Scientist: A greasy methionine sits among acidic side chains on a helix of our target, a transporter from Limnochorda pilosa, or possibly one domain of it. A 73-residue minibinder is modelled against that patch.

The target sequence is: MGRAPDTGLSREVTRALQQDEGLAPYGLRADVVDGVARVQGLVESLAEQRHMEEVVRSVPGVKGYEGAVSISTDGTVDDADVEMEVAEELGKLPFGDDVTPQVSRGTVTLFGTVPDREAARQAEAAAARARGVTGVTSRLRADAEVLTPEETFHGQVRNDADSRNEPRPEPTRPRPGANPS

The starting binder is: MSRDSPRYARLYARYARQLERFIEEHGPEIREFLEEFYYDRVKYYLENKGEEPDRARLIALMEVLKYALQNFQ

This is the structural model for those sequences.
């Protein structure tokens, strides 16, 4: 069923990827079977991977996307370096100082309080642009959601720790570093 | 060869501002504890990991802020 690629549509998707200035350097190639595009290759960021998917889905005739595009990571980059890259991308945002990244093996968790849901989305997008990031989890709280008078807690309002932000409970005893040199 | 000192200084300033705001929101009594923790971590990165001083201070500050966010309200 659908064994042969749609040569015309495959060519159109591949051309779209290769004409996109941000994606052209990667030499991405696509095959389309039964309207489903399969793209193979490497990009350097989560944001580029998401952009590639948007470009593919924008081609008329494409019904779906099934990709194996990987994000290239430098084997010498550690979590502190990735966190610094994320902090720099956040610093481009007016509220970025209110967002603190925590990085583990390329996955970024964002903590803090931002003005609204749009700011939270902007912070997530900024983290996705950082070199070395392969995933983003949000633990951000939005001030506007907390203060809305007609706010209901049915549905998806995320003001508790387990839904979006999970600060540690206060009773954990601190671990002081009491070694003078 | 020039190190990343200007980059580390900019990041340090951002994290320092975040930590200072946190301390102001939670009371001055946690300041002494967090400062002692910071200096212990700077010493660790300098002596045990051999990091350059500006990077050691930055990584220590990043670690202290994350600790504060996890262990204080």
């Amino acid at each position: 069923m659908g064994r042969a690629p749609d040569t015309g549509l495959s060519r159109e998707v591949t051309r779209a990827l290769q004409q996109d200035e941000g994606l052209a350097p990667y030499g991405l190639r696509a095959d389309v079977v039964d309207g489903v595009a399969r793209v193979q290759g490497l990009v350097e960021s989560l944001a580029e991977q998401r952009h590639m998917e948007e470009v593919v889905r924008s081609v008329p005739g494409v019904k779906g996307y099934e990709g194996a595009v990987s994000i290239s990571t430098d084997g010498t980059v550690d979590d502190a370096d990735v966190e610094m890259e994320v902090a720099e991308e956040l610093g481009k945002l007016p509220f970025g100082d209110d967002v603190t990244p925590q990085v583990s093996r390329g996955t970024v968790t964002l903590f803090g309080t931002v003005p609204d849901r749009e700011a939270a989305r902007q912070a997530e997008a900024a983290a996705a642009r950082a070199r070395g990031v392969t995933g983003v989890t949000s633990r951000l709280r939005a001030d506007a959601e907390v203060l809305t008078p007609e706010e209901t807690f049915h549905g998806q309002v995320r003001n508790d720790a387990d839904s979006r932000n999970e600060p540690r409970p206060e009773p954990t005893r601190p671990r002081p570093g009491a070694n003078p040199s | 060869m020039s190190r990343d000192s200007p980059r580390y200084a900019r990041l340090y300033a951002r994290y320092a501002r975040q930590l200072e705001r946190f301390i102001e929101e939670h009371g001055p009594e946690i300041r002494e504890f967090l400062e002692e923790f910071y200096y212990d971590r700077v010493k660790y990165y300098l002596e045990n990991k051999g990091e350059e001083p500006d990077r050691a201070r930055l990584i220590a500050l990043m670690e202290v802020l994350k600790y504060a966010l996890q262990n204080f309200q």

Colleague: That methionine is the target's M84, near D81, E83, E85 and E88. The binder's first and third helices cover it and reach the target's D97, D98 and a strand carrying T100 and Q102. Nothing here is measured in a lab: structures and outcomes are both computed predictions.

Scientist: Each step changes the best design so far, initially the starting binder. Does Y67W compromise binding?

Colleague: No, predicted binding matches the start. This third-helix position makes no steady target contact with either ring. The pose shifts, but the substitution isn't kept.

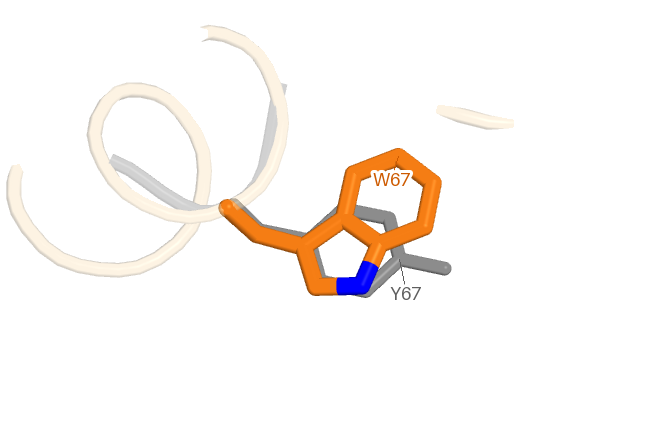
Y67W, with no target residue near enough to draw; close-ups show old side chains gray, new ones orange and target residues blue. Here and below, any dashes link polar atoms that lie close in one sampled model; the discussion ignores those that don't recur across predictions.

Scientist: Suppose someone swapped in L11Y and R14T. Would that be an upgrade?

Colleague: No, a large predicted downgrade. In the first helix, L11 rests against the target's M84, A87 and E88, while R14 pairs with D97 and hydrogen-bonds to the backbone at A87 and G96. The variant has no reliable placement. Tyrosine may crowd the leucine's spot, or threonine may fall short; we can't separate them.

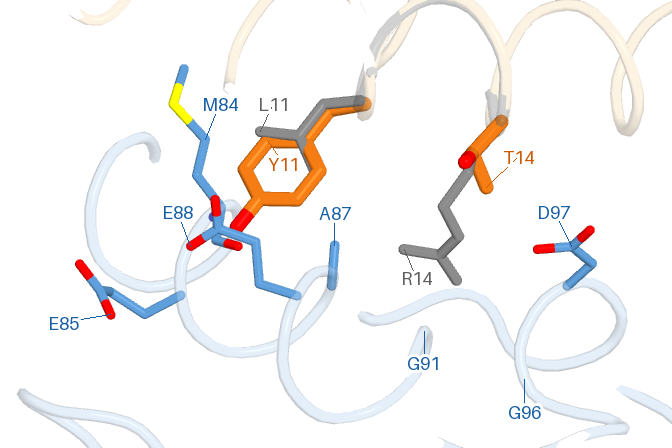
L11Y and R14T near the target's M84, A87, E88 and D97.

Scientist: How would binding shift if the binder took on L58F?

Colleague: It would probably not shift. L58, in the third helix, lies against the target's M84, and phenylalanine reaches E83 too. As the binder resettles, it gains contacts around M84 and D81 but loses others, including R17's salt bridge to the target's D97. Those may cancel out. Leucine stays.

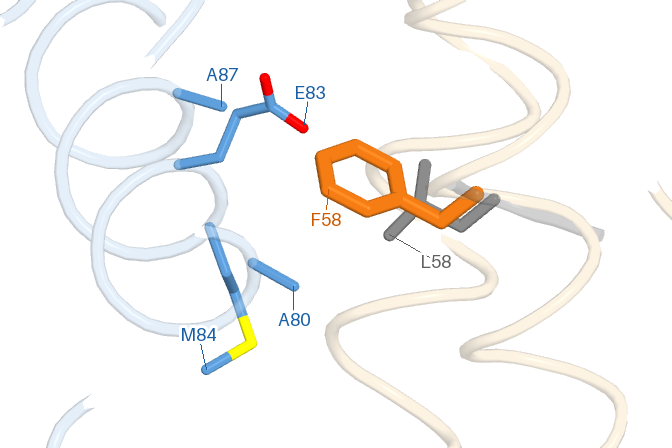
L58F beside the target's E83 and M84.

Scientist: Does R7Q tend to improve or spoil binding?

Colleague: In the prediction, it spoils it. R7, early in the first helix, forms salt bridges with the target's E85 and E88. With neutral glutamine, the binder's placement becomes uncertain, which suggests that positive charge helps anchor this end.

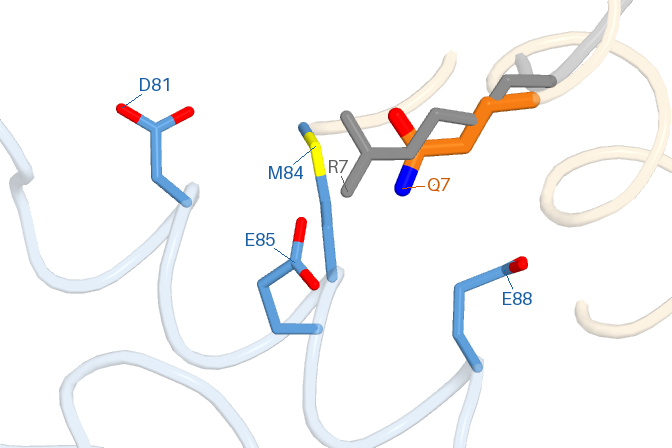
R7Q near the target's E85 and E88.

Scientist: Is K43M with K66R an upgrade?

Colleague: No, more of a predicted sidegrade. Position 43, in the second helix, has no steady contact before or after. At 66, in the third, arginine keeps lysine's salt bridge to the target's E83 and its contact with Q102, so it seems to do much the same job. Neither is kept.

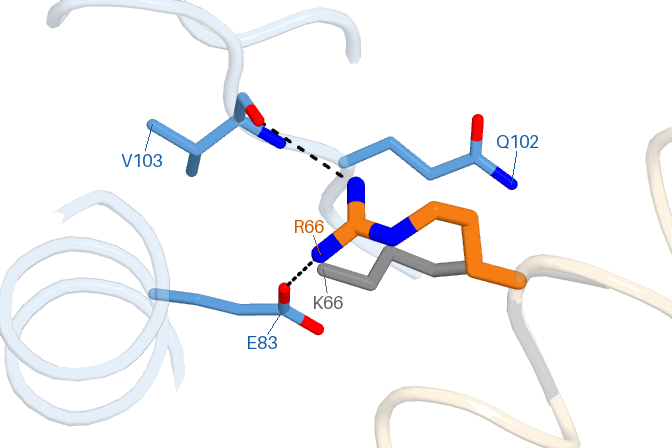
K66R beside the target's E83, Q102 and V103.

Scientist: Do L65M and L69Y together compromise binding?

Colleague: No, they're a large predicted improvement. Both third-helix leucines lie against the target's T100. M65 keeps that contact and adds a backbone hydrogen bond with Q102, while Y69 spans T100 and F111. The binder's Q18 also gains a hydrogen bond to the target's V99 backbone. A flexible chain and a broad ring plausibly cover these strands better, though neither earns the credit alone. This becomes the best design so far.

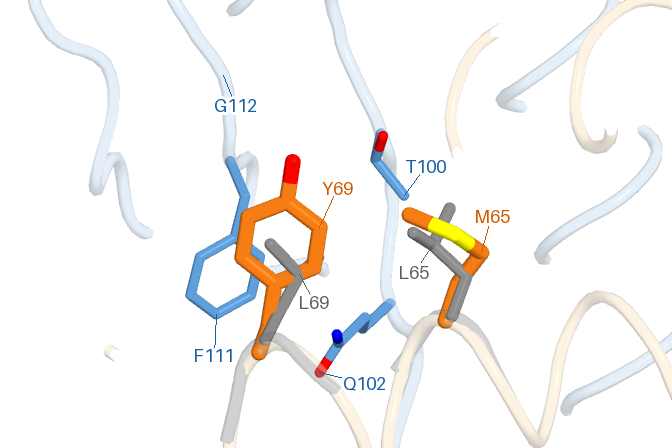
L65M and L69Y against the target's T100, Q102 and F111.

Scientist: Suppose we swap in R17E and Y69V. Is that an upgrade?

Colleague: No, a steep downgrade in predicted binding. R17, in the first helix, pairs with the target's D97, and glutamate puts like charges together instead. V69 still touches the target's F111 but no longer T100, and the binder's Q18 loses its bonds to the D97 and V99 backbone. Repulsion and lost coverage could both contribute.

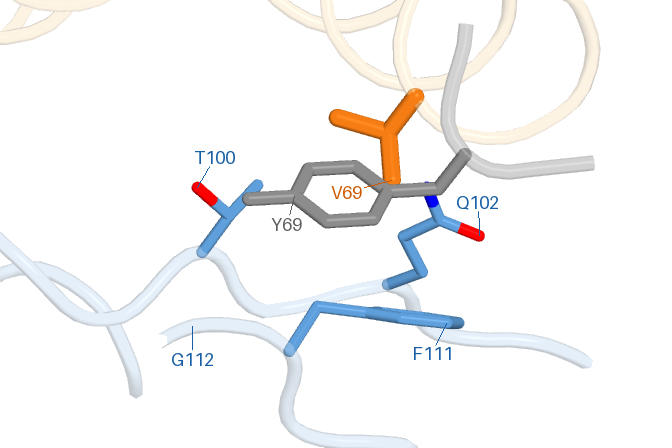
Y69V near the target's T100 and F111.

Scientist: How would binding shift with L11W and R14V?

Colleague: It would likely weaken sharply. No dependable pose emerges to replace L11's fit against the target's M84, A87 and E88, or R14's links to A87 and D97. Again a bulky ring at 11 comes with a short, branched residue at 14, so either could be responsible.

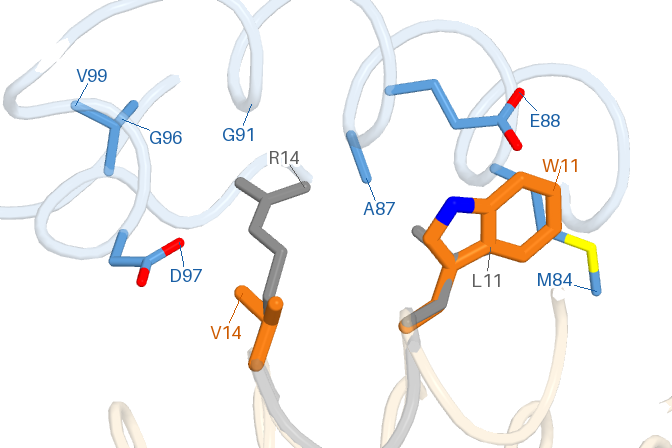
L11W and R14V near the target's M84, A87, E88 and D97.

Scientist: Does H26N tend to improve binding or spoil it?

Colleague: It seems to do neither in the prediction. Neither side chain at this first-helix position holds a steady target contact, so histidine stays.

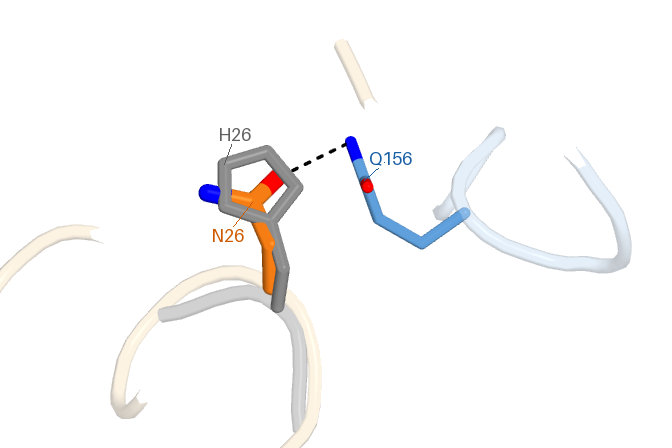
H26N with the target's Q156.

Scientist: Is E25K with K66R an upgrade?

Colleague: No, a predicted sidegrade. Position 25, in the first helix, engages nothing steadily with either charge. K66 at this point just rests against the target's Q102; arginine does too and adds a hydrogen bond to the V103 backbone, without evident benefit. Neither carries forward.

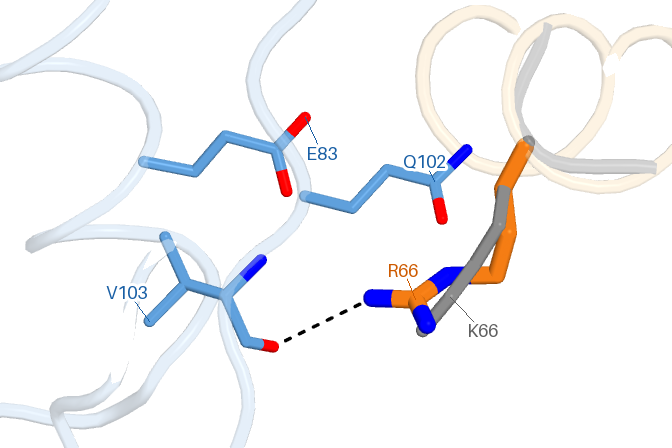
K66R near the target's E83, Q102 and V103.

Scientist: Does R14F compromise binding?

Colleague: No, it's a predicted improvement. Arginine's salt bridge to the target's D97 and hydrogen bond to the A87 backbone give way to a ring nestled against A87, L90 and G96. That patch is largely nonpolar, which may explain why burying it outweighs the charge pair. The binder's K66 also regains its salt bridge to the target's E83, while M65 loses its bond with Q102. This is now the best design so far.

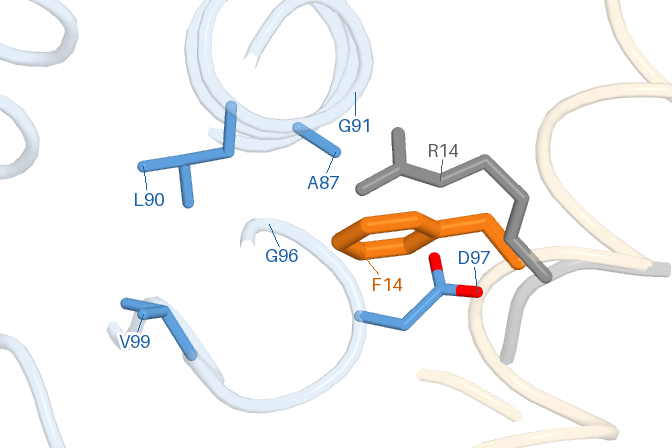
R14F beside the target's A87, L90, G96 and D97.

Scientist: Suppose K66R goes in alone. Would that be an upgrade?

Colleague: No, the prediction is more of a wash. Both residues pair with the target's E83 and touch Q102. Arginine's extra hydrogen bond to the V103 backbone again brings no apparent advantage, so lysine stays.

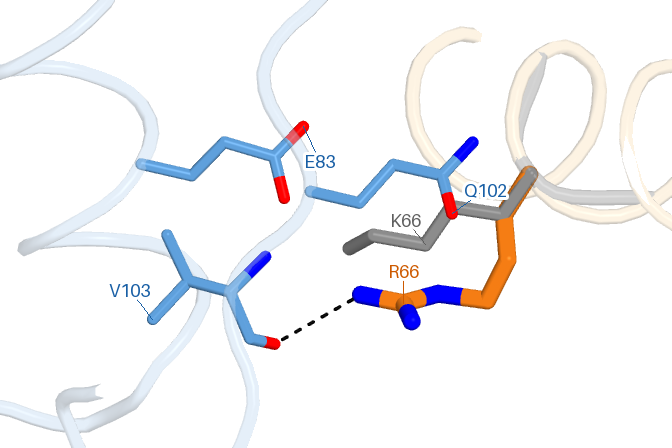
K66R with the target's E83, Q102 and V103.

Scientist: How would binding shift if the binder took on Y8N and R31N?

Colleague: It would likely weaken. Y8, in the first helix, covers part of the target's M84, and R31, in the second, only grazes P171. Neither asparagine holds a contact, and the binder's I59 slips off the target's A80. Uncovering M84 seems the likelier cause, but the pair leaves that unproven.

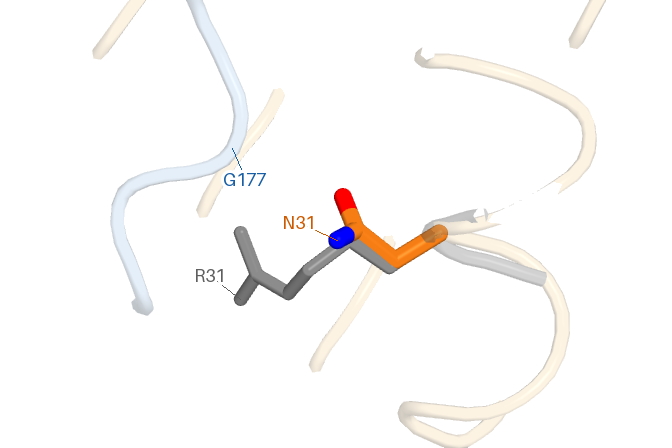
R31N near the target's G177.

Scientist: Does E35P tend to improve or spoil binding?

Colleague: Neither, as modelled. E35, in the second helix, only brushes the target's P171, and proline makes no steady contact. Proline can disrupt helices, yet no cost shows here. It isn't kept.

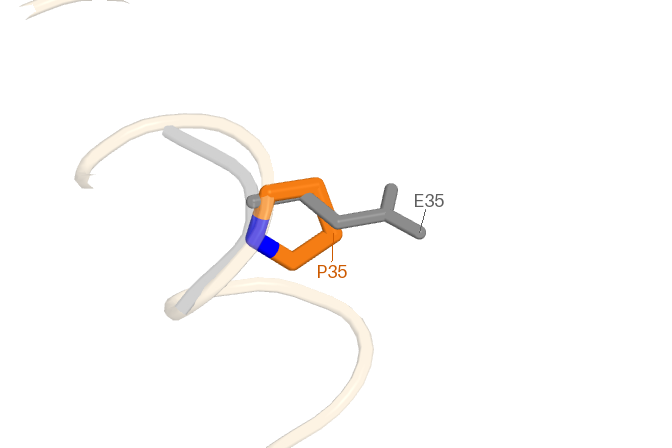
E35P, with no target residue close enough to draw.

Scientist: Is Y15K an upgrade?

Colleague: No, a large predicted downgrade. Y15, in the first helix, hydrogen-bonds to the target's E83 and lays its ring against A87 and P101. Lysine forms a salt bridge with E83 but gives up that packing, and the binder's K66 loses its own bridge to E83. Charge alone apparently can't replace a ring that both fills the space and donates a hydrogen bond.

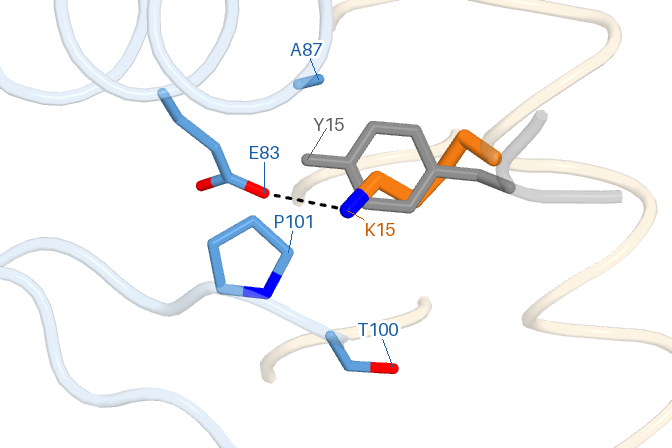
Y15K among the target's E83, A87, T100 and P101.

Scientist: Do R7D and Y38Q compromise binding?

Colleague: Yes, severely, in the prediction. Aspartate at 7 loses the salt bridges to the target's E85 and E88, bringing negative charge toward an acidic patch. In the second helix, Q38 drops tyrosine's contact with the target's T172. The binder's M65 and K66 also lose their hold on T100 and E83. R7Q already implicates position 7, though position 38 may add to the damage.

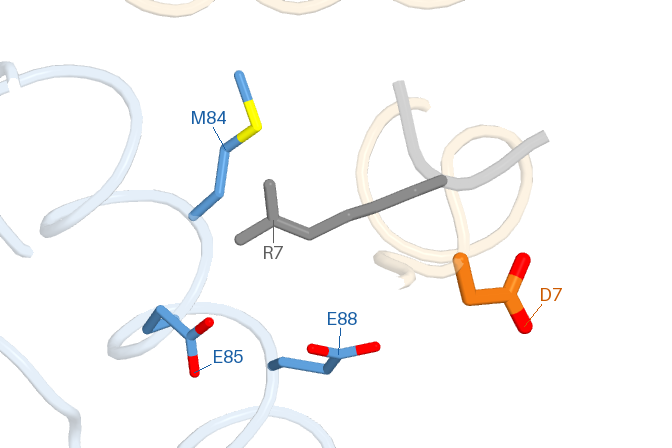
R7D near the target's M84, E85 and E88.

Scientist: Suppose someone swapped in M65T. Would that be an upgrade?

Colleague: No, a major predicted downgrade. Methionine lies against the target's T100, which the shorter threonine hardly reaches. A new hydrogen bond from the binder's Q70 to the target's Q102 doesn't compensate. Position 65 seems to need a longer nonpolar side chain.

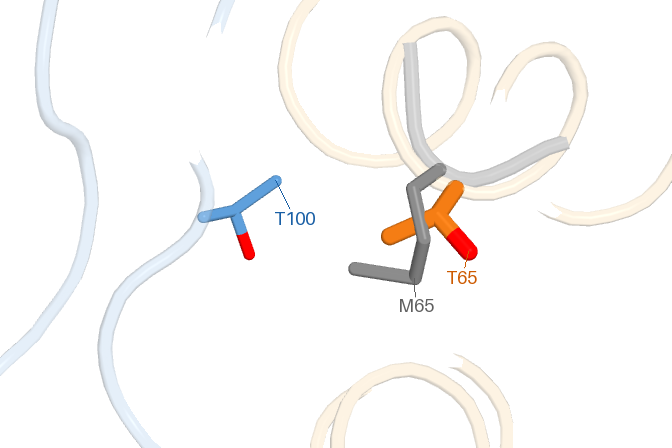
M65T beside the target's T100.

Scientist: How would binding shift with E35Y and R55K?

Colleague: It would likely weaken. Y35 loses glutamate's faint touch on the target's P171. In the third helix, K55 keeps arginine's salt bridge to the target's D81 and adds contact with M84. The binder's K66 loses its bridge to E83, but the contacts at the substituted positions don't explain the decline.

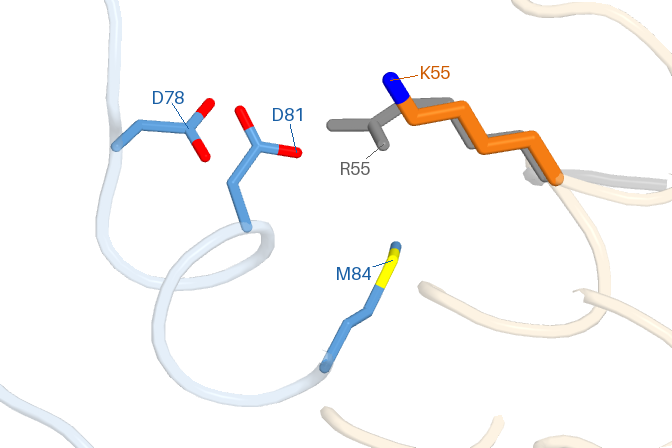
R55K near the target's D78, D81 and M84.

Scientist: Which design comes out best overall?

Colleague: The one carrying R14F, L65M and L69Y. Its modelled interface is confident, and its predicted binding is far better than the start's.

Its sequence is: MSRDSPRYARLYAFYARQLERFIEEHGPEIREFLEEFYYDRVKYYLENKGEEPDRARLIALMEVMKYAYQNFQ

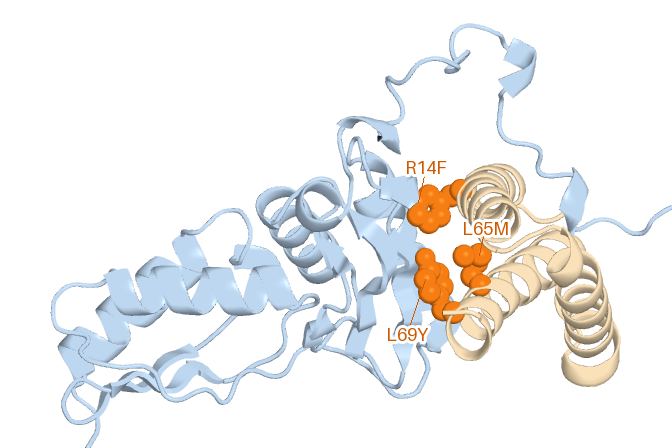
The final complex, target pale blue and binder pale orange, with side chains that differ from the start as orange spheres.

Scientist: So what does this target want from a binder?

Colleague: The predictions favor nonpolar coverage bordered by positive charge. The binder's Y8, L11, L58, I59 and M62 surround the target's M84. An aromatic ring at 14 suits the patch at A87, L90 and G96, and tyrosine at 15 combines packing with a hydrogen bond to E83. Methionine at 65 and tyrosine at 69 together cover the strands at T100 and F111, with Q18 hydrogen-bonding alongside.

Around that core, the favored design sets the binder's R7 against the target's E85 and E88, R17 against D97, R21 against D98, R55 against D81, and lysine or arginine at 66 against E83. Its second helix also meets the target from T172 to S181, though no substitution isolates the value of those contacts.

The predictions argue against removing the positive charge at 7, trading the ring at 15 for lysine, or shortening 65. With less certainty, because the substitutions came in pairs, they also disfavor a bulky ring at 11 with a small residue at 14, an acid at 17, and small side chains at 8 or 69.